# A helical minibinder for a capsid cement protein

The surface covered by this binder is made of several strands and their neighboring loops on a capsid cement protein from Pseudovibrio. The binder has 68 residues and lays two helices against it. All structures and binding outcomes described here are computed, and none comes from an experiment.

Target sequence: MQQFGLIKNFTSQGVTAKYRLIAPGTKGGHTKCAALDEKILGTSGVRGAKDGERLDVYLDGIRPVTFGGDVAFGDPLTSDAQGRAIKAEPASGVTIAIGGHAMCTATAGAVGDMHVLPGYITG

Starting binder: SKEERERLISQLQINRENIERLKQTQRQLAKQVPPGSPEHQELERAYKIIIEMHQRHEKFLEKQLAAA

Backbone model:
Amino acid sequence: MQQFGLIKNFTSQGVTAKYRLIAPGTKGGHTKCAALDEKILGTSGVRGAKDGERLDVYLDGIRPVTFGGDVAFGDPLTSDAQGRAIKAEPASGVTIAIGGHAMCTATAGAVGDMHVLPGYITG
Amino acid sequence: SKEERERLISQLQINRENIERLKQTQRQLAKQVPPGSPEHQELERAYKIIIEMHQRHEKFLEKQLAAA
Repeated sequence: MQQFGLIKNFTSQGVTAKYRLIAPGTKGGHTKCAALDEKILGTSGVRGAKDGERLDVYLDGIRPVTFGGDVAFGDPLTSDAQGRAIKAEPASGVTIAIGGHAMCTATAGAVGDMHVLPGYITG
Repeated sequence: SKEERERLISQLQINRENIERLKQTQRQLAKQVPPGSPEHQELERAYKIIIEMHQRHEKFLEKQLAAA
């Protein structure tokens, strides 16, 4: 059963596709599609946004995301260059931003569930 | 510096809240599978690894804070 989670509305900087990882934009109230090594706030939903359009960003819960690589259940997820979720594999002692953890096993290109849990891990 | 200490304290709080959320989520998901099932064992194994990753980061932050 899906419950209402924390959702905030932002202005998109650039095009944001659906089901992507979302990073802070360069100014308040703005977000962008995440890229490599960026802080992750959450995910976009079933609709994307054009530059300057309003975008709902899901800040918690178990939410669909597009995978940019193969993932297994439980894998920590970070962003590729296009805001797709990939397995985070930080080298020993290296801290990396994550958006959460995979709640499915899937291949690159698939849409599947992630437990949205913005934060950091260290290898 | 004072700013670095405040940043580390904030990050540590977020990390600890995330560990608690992971434990809560594990308990909720465990209720959806039969006790002793392969699914229950996989869930337990996965969440042990997940929580350990965040506990490693917790220790990293504690060290940084002690040195700040």

At the outset, binder helix 1 lies along target H115, L117 and P118, while helix 2 runs from target F73 past P76 and H101 to Y120, I121 and T122. Each round makes several replacements in the running best, and they are kept or discarded together.

## Helix 2 along the strands

Round 1 makes A46F and R56M, and predicted affinity falls far below that of the starting design. Binder A46 rests on target F73, while R56 only grazes target T122 and G123. The variant cannot be placed on the target with confidence. Phenylalanine may be too bulky at position 46, but the two replacements cannot be judged separately.

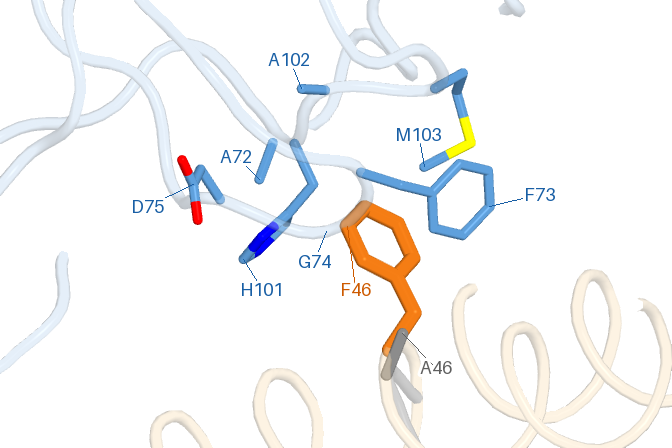
A46F near target F73 and H101, with the variant overlaid on the earlier pose; in close-ups the old side chain is gray, the new one orange and the target blue. Throughout, dashed lines are the polar contacts of just the one model drawn; the description keeps to bonds found in a majority of the models.

Round 2 combines I49K, M53Y and F60H, with a strongly favorable effect on predicted binding. Binder Y53 keeps the methionine's contacts with target P76 and I121 and adds P90 and G123. Broad aromatic rings stack well on prolines, a plausible source of the gain. Binder H60 settles against target T122, whereas K49 approaches the like charge of target K87, hardly an obvious benefit. All three are carried forward.

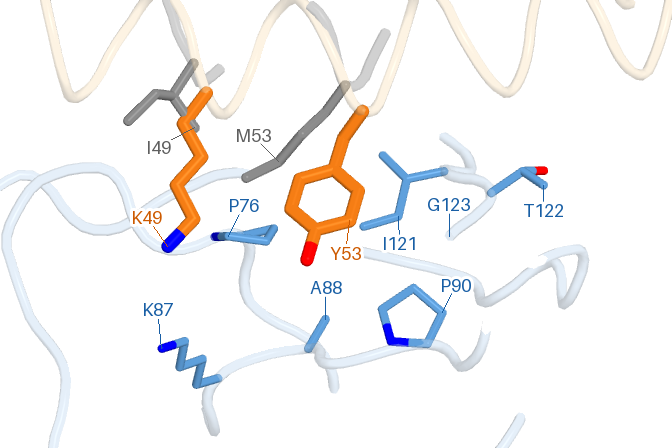
M53Y and I49K with target P76, K87, P90 and I121.

## Helix 1 and the target loop at L117 and P118

Round 3 introduces I14H, R21I and R56K, which together increase the computed affinity. Binder I14 had no lasting contact, but histidine can donate a hydrogen bond and forms one to the backbone of target P118. Binder I21 meets target L117 as arginine did, now pairing two nonpolar side chains, and position 56 remains marginal. This variant becomes the running best.

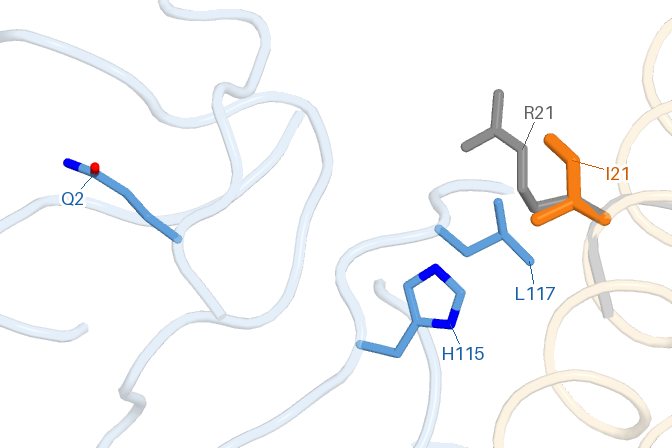
R21I beside target H115 and L117.

Round 4 tries H14Y, L29I and A46I, and the variant is expected to bind about as tightly as the running best. Binder Y14 preserves the hydrogen bond to target P118 and also leans on it. Binder I46 still meets target F73, so this position can accept more than alanine. Position 29 loses its faint contacts, and binder Y47 leaves target F73 and H101, while new contacts form elsewhere. Gains and losses may cancel, and the running best stands.

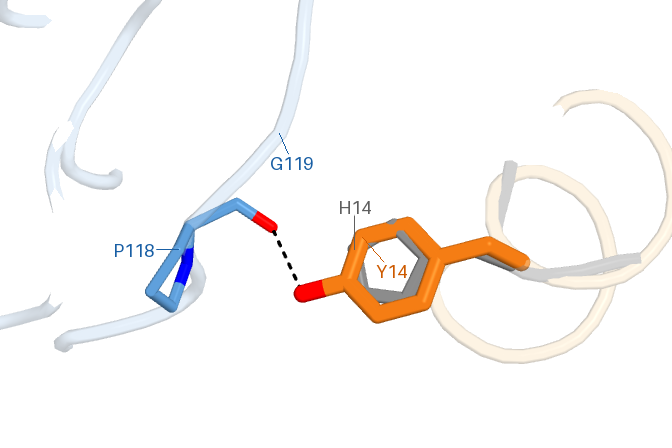
H14Y beside target P118 and G119.

Round 5 brings N18V, L22S and H60Q; according to the prediction, this variant binds far worse. Binder V18 still touches target L117 but lacks the amide that bonded to the backbone of target P118. The small, polar S22 scarcely reaches that leucine, and Q60 makes no stable contact. Losing both a hydrogen bond and nonpolar cover on one loop probably contributes.

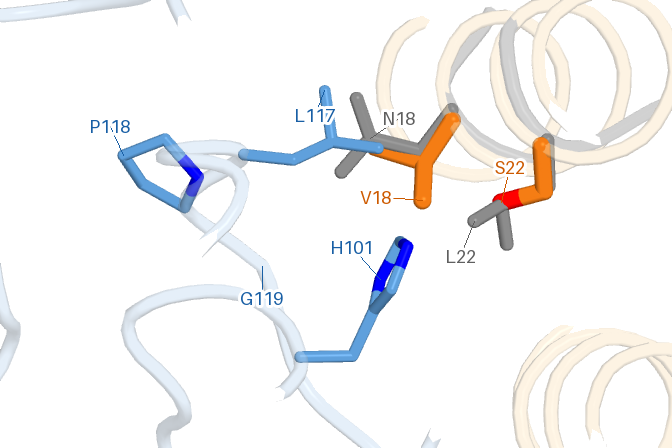
N18V and L22S facing target L117 and P118.

Round 6, with H14I, I51L and K56R, gives a weaker predicted binder. Isoleucine at binder position 14 cannot bond to target P118 as histidine and tyrosine do, the likeliest explanation. Binder position 51 stays out of contact, and the new contact of R56 with target G123 does not appear to compensate.

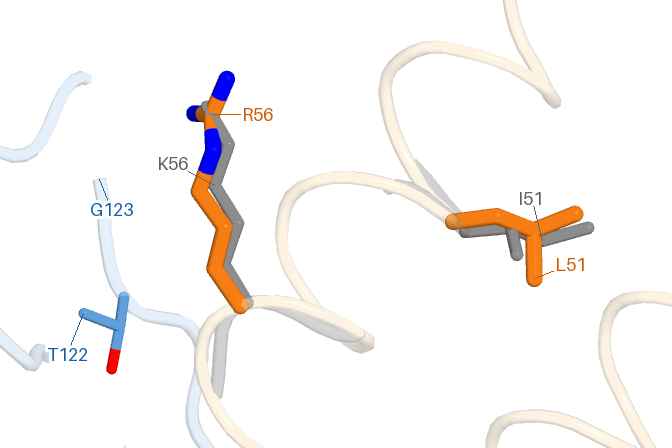
K56R and I51L, with target T122 and G123.

## Helix 2 around target H101 and the C-terminal strand

Round 7 pairs A46M with H57F, and modelled affinity diminishes. Binder F57 covers the same target residues as histidine, T95 and Y120 through T122, but cannot hydrogen bond to T122. Binder M46 stays on target F73, although L43 and Y47 lose it. Either the missing bond or this rearrangement could be responsible.

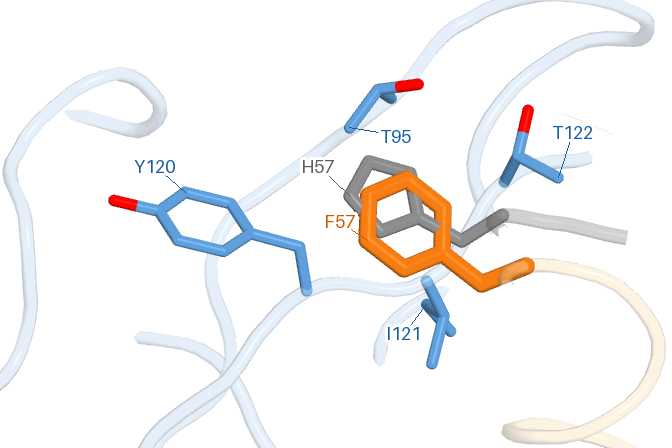
H57F against target T95, Y120, I121 and T122.

Round 8 makes N18A, Y53F and H57W, a combination predicted to be highly unfavorable for binding. No reliable pose emerges, so the new contacts are unknown. Chemically, the binder loses the amide that bonds to target P118, a tyrosine hydroxyl, and the compact ring that bonds to target T122.

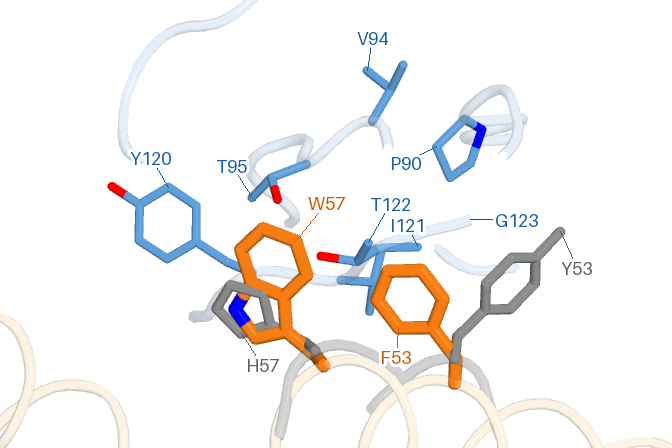
Y53F and H57W near target P90, Y120 and T122, with the variant overlaid on the earlier pose.

Round 9 introduces L43I and H54D, which sharply decrease the computed affinity. Binder L43 lay against target F73 and H54 against target I121, but both new side chains make only glancing contact. Aspartate is short and charged, and is probably costly to bury beside an isoleucine. Binder Y47 also loses its hold on target H101.

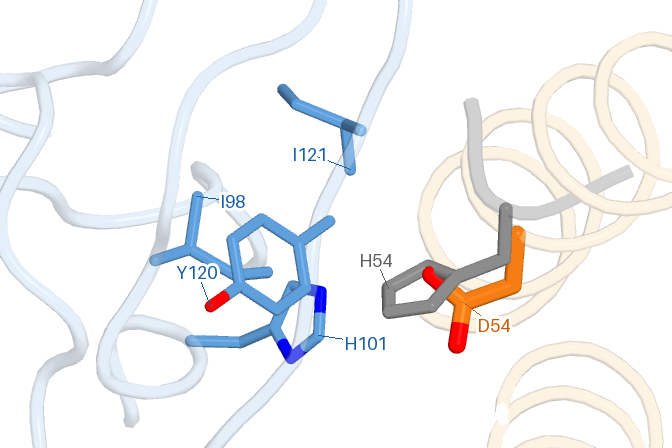
H54D among target I98, H101 and I121.

Round 10 tries L22I and H54Y, and the variant is expected to bind more loosely. Binder I22 keeps the contact with target L117. The larger Y54 trades target I121 for I98, and binder Y47 no longer lies against target H101. With aspartate, this suggests that position 54 is sensitive to both size and charge, although neither is tested alone.

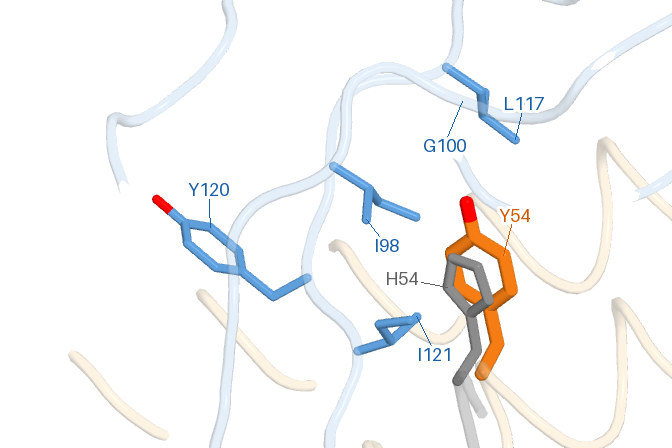
H54Y near target I98, Y120 and I121.

## Polar and aromatic contacts on both helices

Round 11 combines N18T, I21F and L29E; the prediction is for far worse binding. Binder T18 is polar but, like valine, fails to bond to target P118, suggesting that the amide's reach and geometry matter. Binder F21 adds contact with target H115, and K49 forms a salt bridge with target D75, yet neither rescues the design. Binder E29 merely brushes target M103.

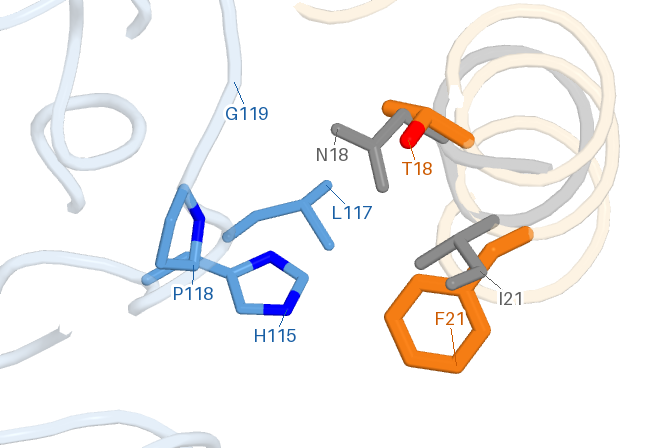
N18T and I21F beside target H115, L117 and P118.

Round 12, with H14T and Y53F, yields a weaker binder in the model. Threonine at binder position 14 seems too short to reach target P118. Binder F53 keeps target P76 and I121 but loses P90 and G123, so the tyrosine hydroxyl may be useful for its extra reach.

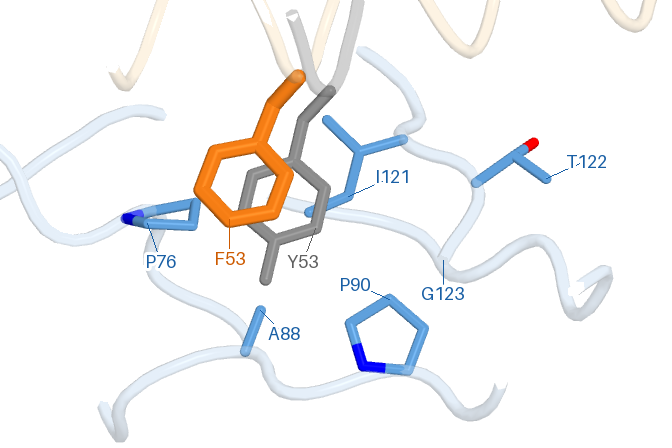
Y53F among target P76, P90, I121 and G123.

Round 13 makes N18L, I21M and H57N, and predicted affinity drops steeply. Binder N57 retains the hydrogen bond to target T122 but gives up the ring's packing, the converse of phenylalanine. On helix 1, L18 cannot bond to target P118, and M21 hardly meets target L117. The binder shifts, and its H14 loses its bond too, so the damage probably has several causes.

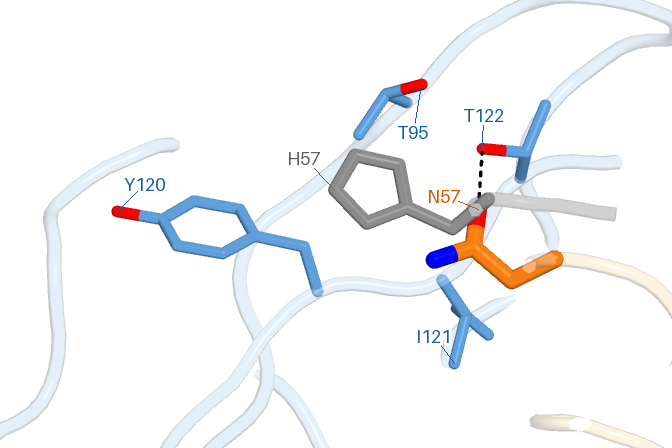
H57N beside target Y120, I121 and T122.

## The face of helix 2 from target F73 to T122

Round 14 pairs I50M with A68V, and the effect on predicted binding is favorable. Binder I50 touched target P76, whereas the longer, flexible methionine spreads across target F73, G74 and H101. Binder E42 now meets target F73 as L43 and Y47 leave it, and Y47 turns to target M103 and hydrogen bonds to H115. Since binder position 68 stays off the interface, M50 is the more plausible cause. Both replacements are carried forward.

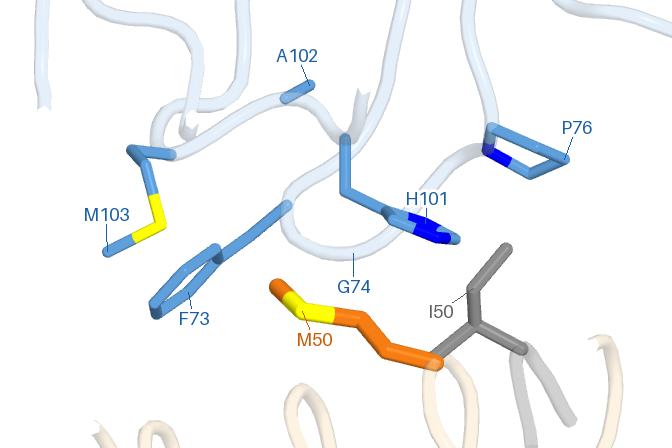
I50M among target F73, G74, P76 and H101.

Round 15 introduces Y53F, H54F and H57Y, which decrease the computed affinity. In the running best, binder H54 hydrogen bonds to target H101 and H57 to target T122. The new rings find packing partners but make neither bond, and binder F53 loses the tyrosine's contact with target H101. Added aromatic bulk seems a poor exchange for these polar contacts.

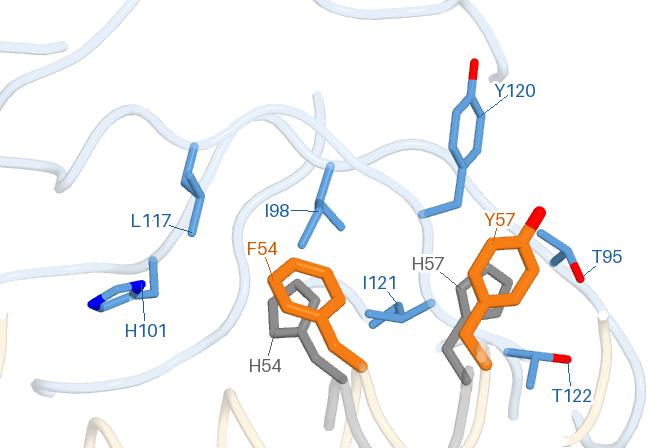
H57Y and H54F with target T95, I98, H101 and T122.

Round 16 tries N18L, E42N and M50F, and the variant is expected to bind much more loosely. Binder L18 cannot bond to the backbone of target P118, and H14 again loses its bond there. Binder F50 keeps target G74 and H101 but leaves F73, which N42 only grazes. Because N18L has already accompanied a large loss, the share due to F50 is uncertain.

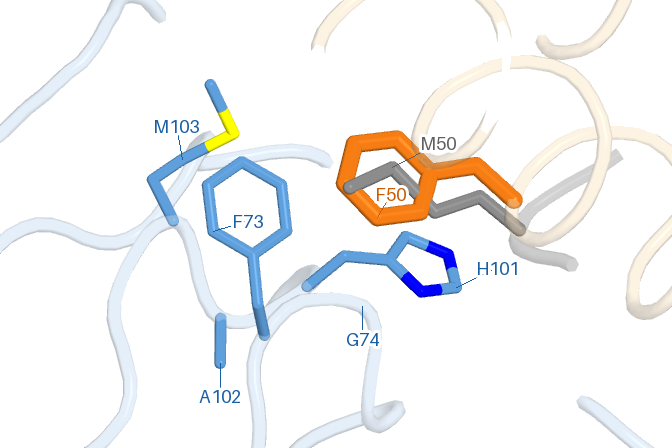
M50F beside target F73, G74 and H101.

## What the target asks of a binder

The best design is that of round 14, with a confidently modelled interface and predicted binding far better than at the start. It carries I14H, R21I, I49K, I50M, M53Y, R56K, F60H and A68V.

Final binder: SKEERERLISQLQHNRENIEILKQTQRQLAKQVPPGSPEHQELERAYKKMIEYHQKHEKHLEKQLAAV

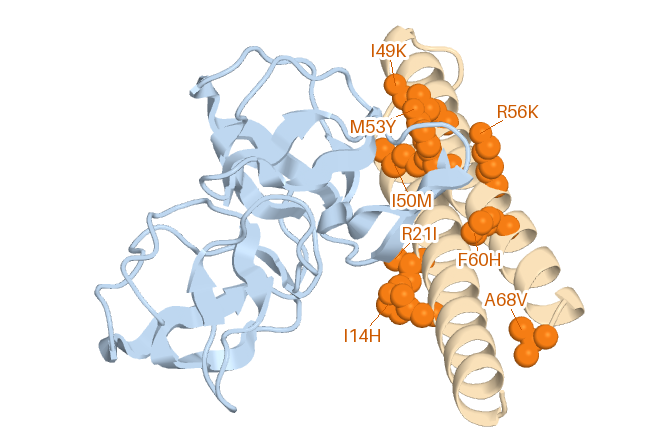
The final complex, with the target pale blue, the binder pale orange and side chains that differ from the start as orange spheres.

On helix 1, the predictions favor hydrogen bond donors that reach the backbone of target P118: asparagine at binder position 18, and histidine or tyrosine at 14. Every variant lacking N18 fares far worse, although each carries other replacements. Binder I21 and L22 supply nonpolar cover for target L117.

On helix 2, the predictions favor flexible methionine at binder position 50, across target F73, G74 and H101, and tyrosine at 53, over target P76 and I121. Histidine suits binder positions 54 and 57, offering a compact ring that can bond to target H101 and T122 respectively. In the final model, binder Y47 also bonds to target H115, and K49 pairs with target D75.

The predictions argue against aspartate at binder position 54, larger rings at 54 or 57, removal of the hydroxyl at 53, and possibly phenylalanine at 46. Above all, they favor keeping the hydrogen bonds to target P118 and T122 together with the close packing around them.